# Designing a minibinder for a Paenibacillus spore coat protein

The target was a spore coat protein from Paenibacillus, or possibly one domain of it.

Target sequence: MNQINLQPLSSKELDYIADSISSEDRQIKQCAVAATISQNPTIQQALVQYISEHEQHLQQLTDALQKHSVVAPTQAH

Starting binder: PPNETPEELVREMIEIMEASGEFDPEFIEGVKRFKRENPENLSDLETARQALDALARGDRERLREVAEEAVRKNQ

All structures were computed, and every gain, loss or tie in binding was a prediction rather than a measurement.

Round 1. Met17→Ile in the binder's first helix and Phe34→Asn in its second were together predicted to diminish binding. Ile17 still rested on the target's Val33, but Asn34 only grazed target Ile37, where phenylalanine had covered both Ile37 and Ser38. Lost hydrophobic cover may have been the cost, though neither mutation was tried alone.

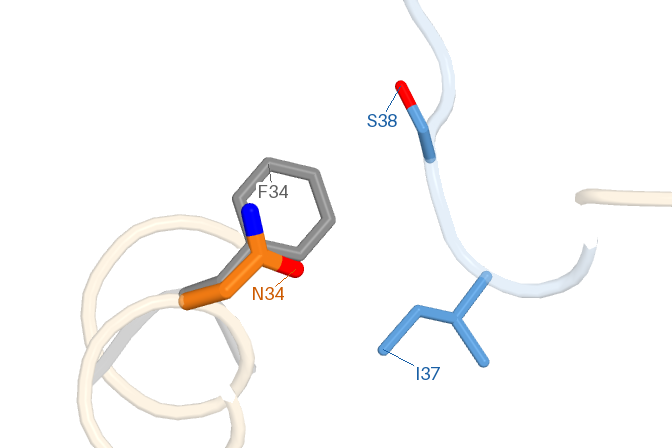
Phe34→Asn near target Ile37 and Ser38, with the old side chain gray, the new one orange and target residues blue. In every panel, a dashed line is a polar contact in that particular model; the text goes by what most predictions agree on, which may be fewer bonds.

Round 2. With Ser43→Asn in a binder loop and Leu63→Asn in the fourth helix, binding became far less likely, by the model. No reliable complex emerged. Ser43 had hydrogen-bonded to the target backbone from Thr36 to Ser38, while Leu63 had lain against target Ala32, a nonpolar spot where an amide would probably fit poorly.

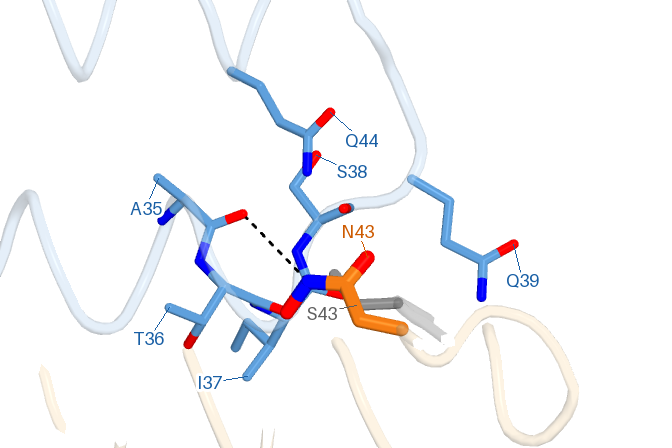
Ser43→Asn beside target residues Ala35 to Gln39, and Gln44.

Round 3. Arg64→Trp and Val71→Leu, both in the fourth helix, left predicted binding about the same. Tryptophan gave up a salt bridge to the target's Glu55 but kept touching it and Ile51, and added Ser52. Leucine extended valine's contact with target Gln44 and Val48 to Pro41 and Gln45. Gains and losses may have cancelled, and neither mutation was kept.

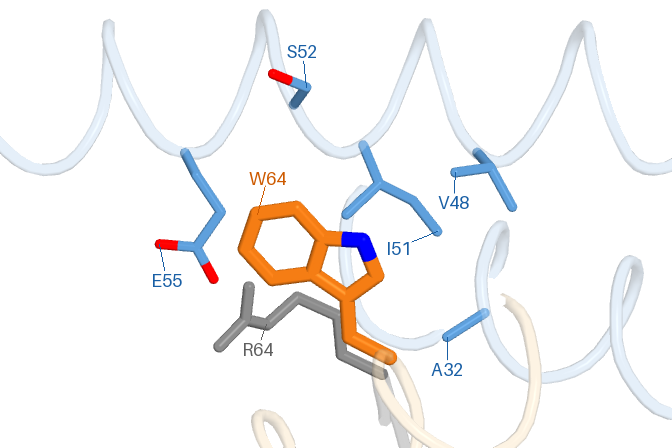
Arg64→Trp with target Ala32, Val48, Ile51, Ser52 and Glu55.

Round 4. Phe27→His, in the second helix, was predicted to bind far worse. Phenylalanine had sat against the target's Gln30, Val33 and Ala34, and with histidine the model could not place the binder with confidence. A smaller, more polar ring apparently could not serve this largely nonpolar patch.

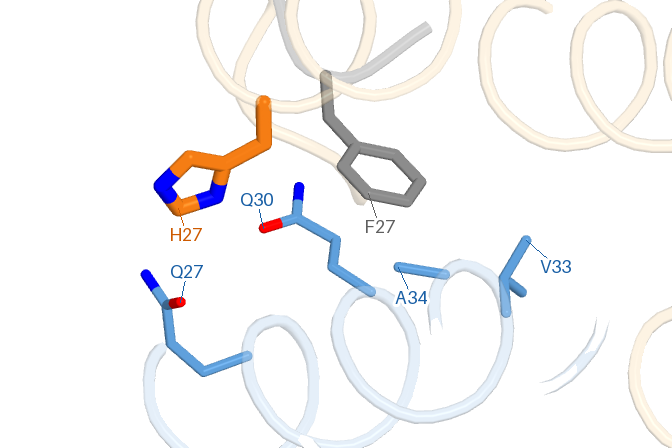
Phe27→His with target Gln27, Gln30, Val33 and Ala34.

Round 5. Val31→Gln, also in the second helix, was predicted to boost binding, and this became the best design so far. Glutamine leaned on the target's Ile37 as valine had, while binder Ser43 stopped packing against that residue. These contacts did not explain the gain.

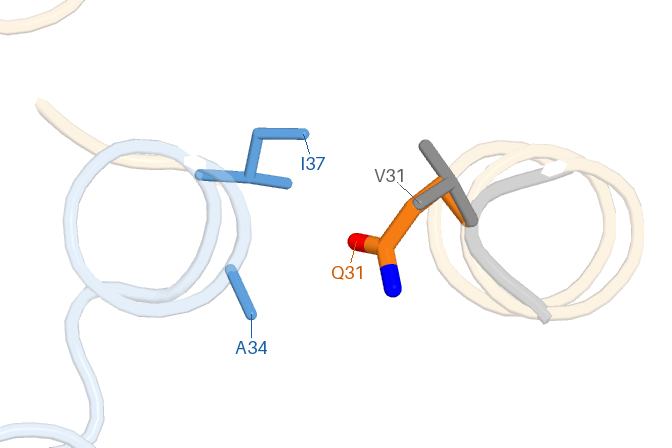
Val31→Gln near target Ala34 and Ile37.

Round 6. The model made Phe27→Leu far less likely to bind. The second helix's contact with target Gln30, Val33 and Ala34 gave way to an uncertain pose. Since leucine is also hydrophobic, the result suggested that the site needed the size and flat shape of the phenyl ring too.

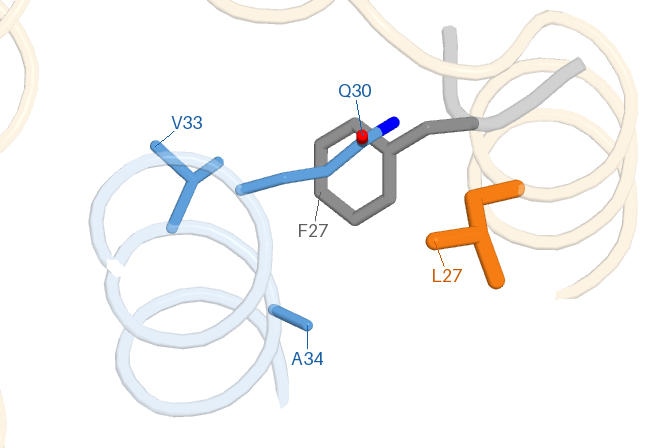
Phe27→Leu with target Gln30, Val33 and Ala34.

Round 7. Leu42→Ala in the loop and Ala48→Leu in the third helix gave a design predicted to bind better, and both were carried forward. Ala42 kept the backbone hydrogen bond to target Gln39. Leu48 reached target Ile37, whereas alanine had made no lasting contact, and binder Leu55 settled onto target Val33. The added nonpolar packing may have outweighed the loss of Gln31's contact with Ile37 and of backbone bonds from binder Asn41 and Ser43.

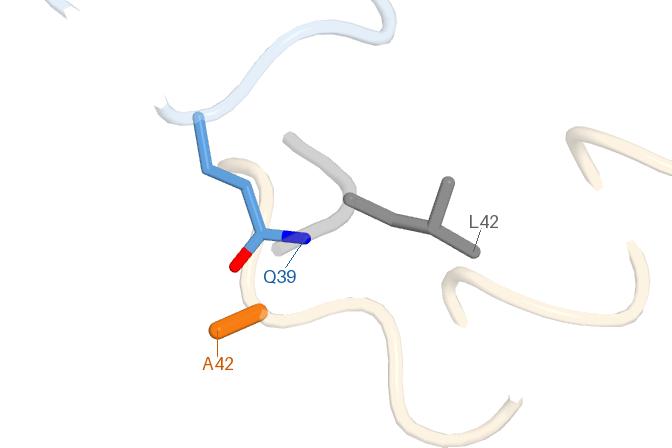
Leu42→Ala near target Gln39, with the old binder laid onto the new pose.

Round 8. Ala42→Leu, on its own, was predicted to diminish binding. The restored leucine only brushed target Ile37 and Gln39 and lacked alanine's backbone bond. Neighboring loop residues regained bonds to Gln39, but binder Leu55 and Leu63 lost touch with target Val33 and Lys29, respectively. Alanine therefore stayed, perhaps helping because a small residue let the helices seat better.

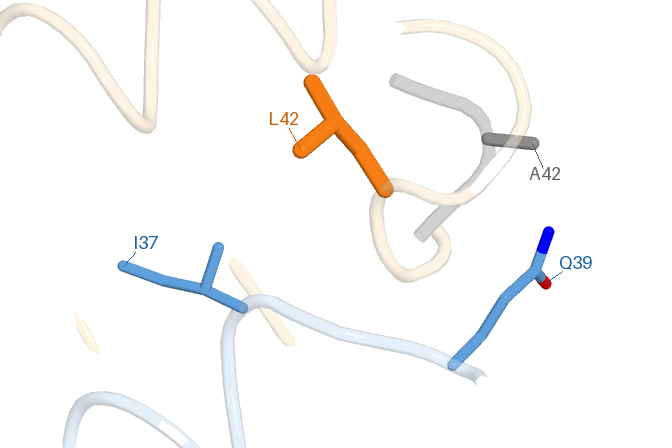
Ala42→Leu near target Ile37 and Gln39.

Round 9. Ser43→Gly made little difference to predicted binding and was not adopted. Serine's hydrogen bond to the backbone of target Ile37 disappeared, and glycine scarcely met target Gln39. That loop bond seemed dispensable, possibly because water could take its place.

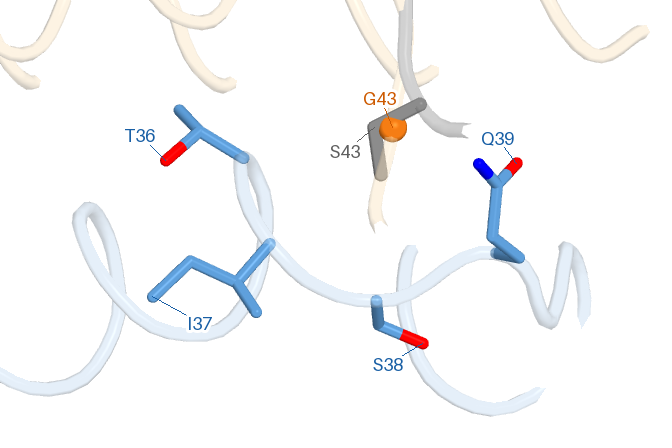
Ser43→Gly beside target Thr36, Ile37, Ser38 and Gln39.

Round 10. Phe27→Gln was predicted to diminish binding sharply. The ring's fit against target Gln30, Val33 and Ala34 was replaced by no dependable pose at all. Like histidine and leucine, a flexible amide presumably lacked the broad nonpolar face this patch favored.

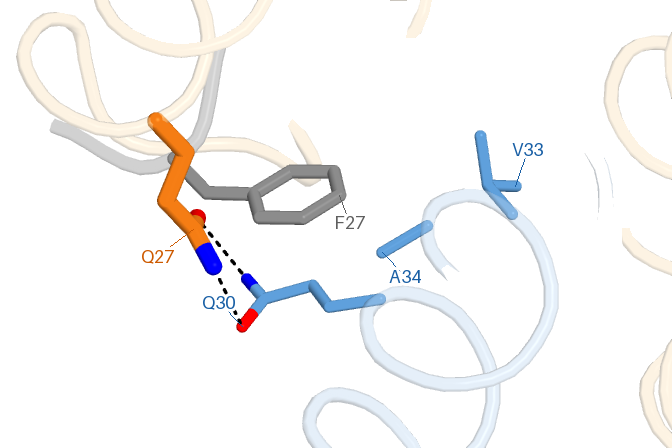
Phe27→Gln with target Gln30, Val33 and Ala34.

Round 11. Combining Met13→Val in the first helix with Phe23→Tyr in the following loop produced a design predicted to bind far worse. Tyrosine kept phenylalanine's contacts with target Lys29 and Gln30. The shorter valine hardly reached target Val33 or Ile37, the residue methionine had rested on, and binder Ser43 lost its bond to Ile37. Lost reach was a plausible cause, but tyrosine's added hydroxyl could not be ruled out.

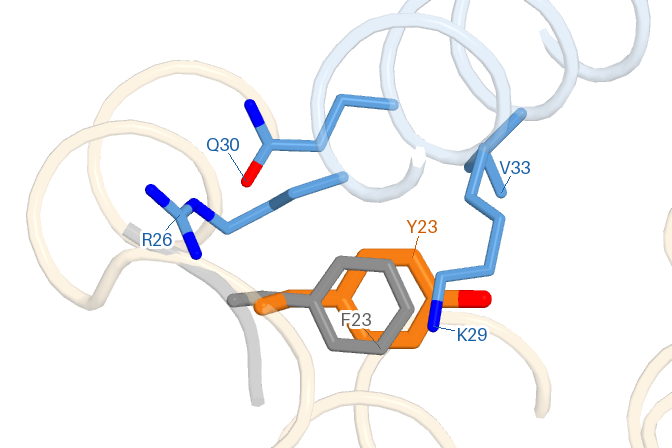
Phe23→Tyr with target Arg26, Lys29, Gln30 and Val33.

Round 12. Ser43→Tyr in the loop and Leu55→Met in the third helix were predicted to bind about as well as the best design so far, which stayed in place. Tyrosine traded serine's hydrogen bond for glancing contact with target Ile37 and Gln39. Methionine covered target Val33 as leucine had, suggesting that either nonpolar side chain could serve.

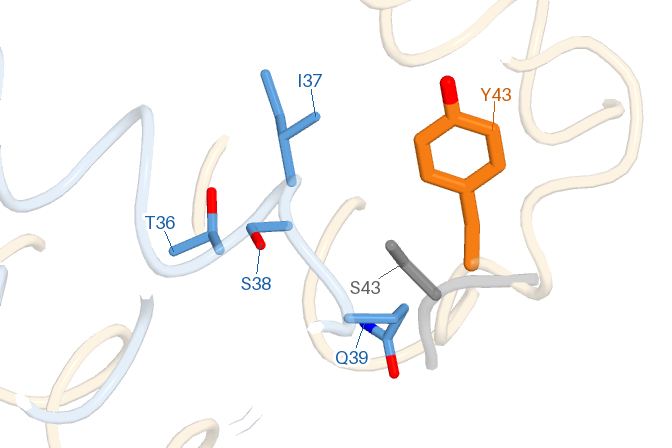
Ser43→Tyr beside target Thr36, Ile37, Ser38 and Gln39.

Round 13. Val71→Leu, this time alone, made binding more likely, by the model, and was carried forward. Both side chains lay against the target's Gln44, Gln45 and Val48. Leucine may have fitted that surface more comfortably, but the unchanged contacts offered no clear reason.

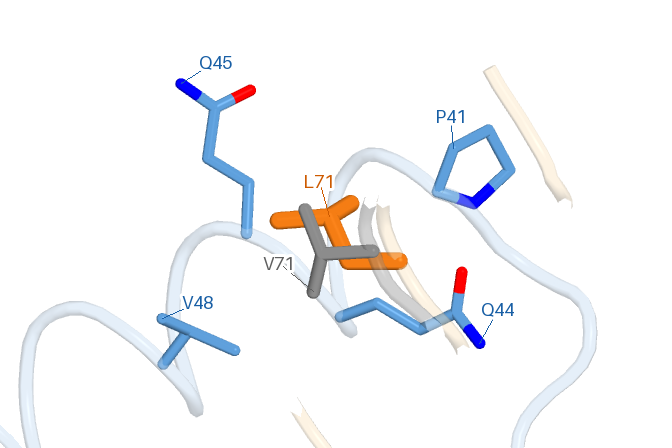
Val71→Leu with target Pro41, Gln44, Gln45 and Val48.

Round 14. With Phe23→Met, the binder was predicted to bind far worse. The loop's phenylalanine had packed against target Lys29 and Gln30, and the variant had no trustworthy pose. A rigid ring probably covered the carbon stems of those polar side chains better than a flexible chain could.

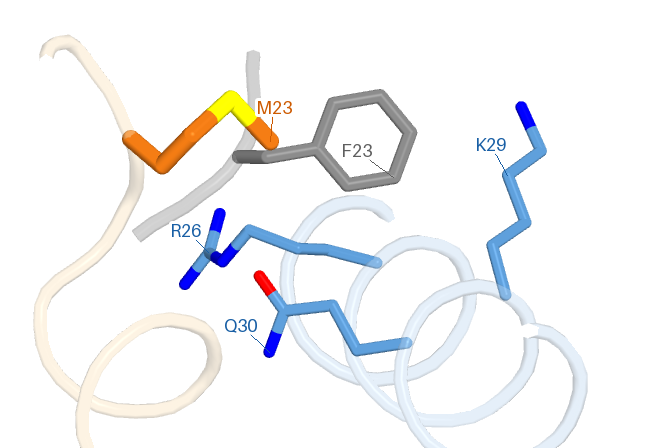
Phe23→Met near target Arg26, Lys29 and Gln30, with the variant laid onto the earlier design's pose.

Round 15. Ser43→Asn alone left predicted binding essentially level and was not kept. Serine by now only skimmed target Ile37 and Gln39, whereas Asn43 hydrogen-bonded to the target backbone from Thr36 to Ser38, to no evident benefit. This cast suspicion on Leu63→Asn in round 2, although the binder had changed since then.

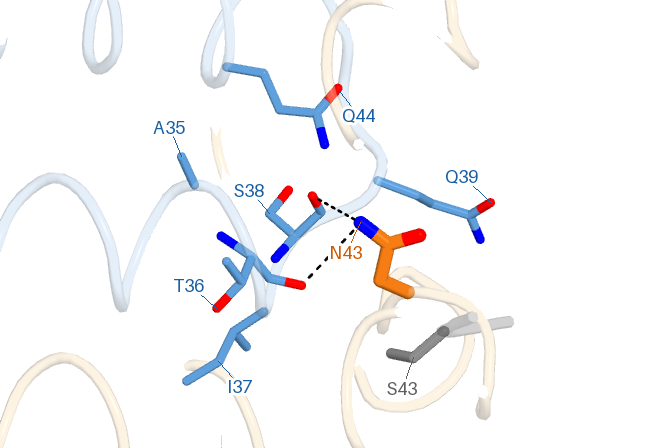
Ser43→Asn with target residues Ala35 to Gln39, and Gln44.

Round 16. For Leu71→Ala, the model saw little change in binding, so leucine stayed. Alanine kept contact with target Gln44 and swapped packing on Gln45 for a backbone hydrogen bond. It lost target Val48, which binder Glu68 picked up. Bulk alone was thus unlikely to explain leucine's advantage over valine.

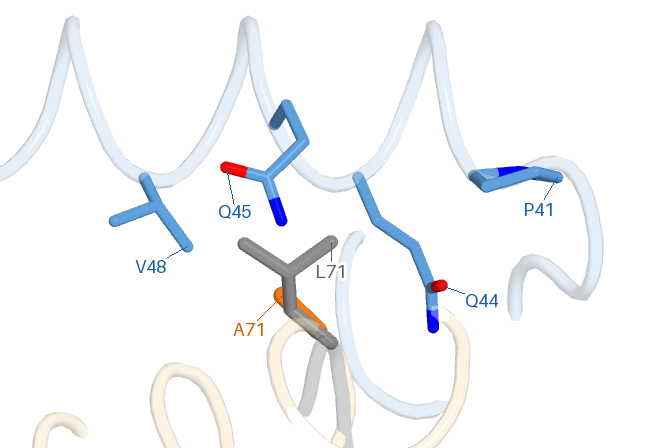
Leu71→Ala with target Pro41, Gln44, Gln45 and Val48.

Round 17. The loop mutations Glu22→Lys and Phe23→His together made binding far less likely, by the model, and left the pose uncertain. Glu22 had been at the fringe of target Arg26, while Phe23 had covered target Lys29 and Gln30. Losing the phenyl ring could have been enough, as in round 14, but lysine may also have been repelled by these positive target residues.

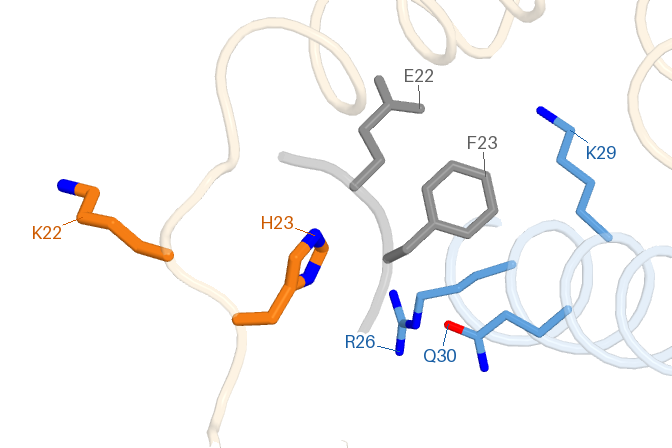
Glu22→Lys and Phe23→His near target Arg26, Lys29 and Gln30, with the variant laid onto the earlier design's pose.

Round 18. Phe27→Glu in the second helix and Arg60→Lys in the fourth were predicted to cut binding steeply. Glu27 formed a salt bridge with target Arg26, which binder Asp24 lost, and it left target Val33 and Ala34. Lys60 kept arginine's salt bridge to target Asp25 but lost the one to Glu55, along with packing on Lys29. Earlier results made Phe27 the likelier cause, though lysine's share remained unknown.

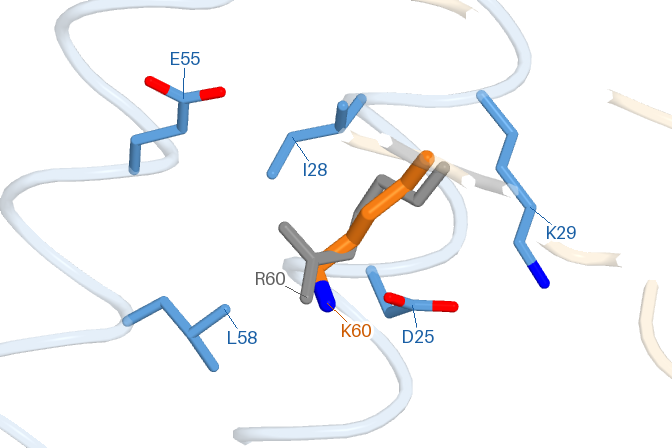
Arg60→Lys with target Asp25, Ile28, Lys29, Glu55 and Leu58.

The best design overall came from round 13 and carried Val31→Gln, Leu42→Ala, Ala48→Leu and Val71→Leu. It was predicted to bind far better than the starting binder, with a confidently modelled interface.

Final binder: PPNETPEELVREMIEIMEASGEFDPEFIEGQKRFKRENPENASDLETLRQALDALARGDRERLREVAEEALRKNQ

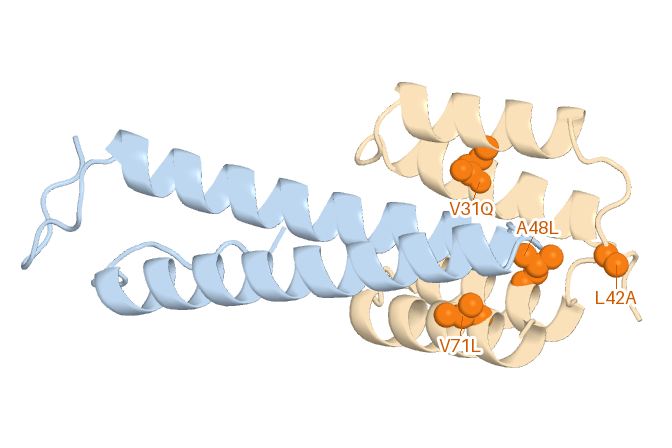
The final complex, with the target pale blue, the binder pale orange and side chains that differ from the start as orange spheres.

The predictions favored a binder that covered the target's helix from Lys29 to Ile37 with nonpolar side chains. The clearest preferences were for binder Phe23 over target Lys29 and Gln30, and Phe27 over target Gln30, Val33 and Ala34. Every design that replaced either was predicted to bind far worse. Around them, binder Met13, Met17 and Leu55 met target Val33, Phe34 and Leu48 met Ile37, and Leu63 met Ala32. Shortening Met13 or making positions 34 or 63 polar looked risky, although the evidence came only from paired mutations.

At the edges, the modelled interface matched charges: binder Asp24 with target Arg26, Arg60 with target Asp25 and Glu55, and Arg64 with Glu55. The predictions also preferred glutamine to valine at binder position 31, alanine to leucine at 42, and leucine to valine at 71, where alanine did about as well. Position 43 accepted very different side chains, and extra hydrogen bonds there brought no predicted gain. Above all, the model favored keeping both phenyl rings at 23 and 27 and avoiding polar or more flexible substitutes.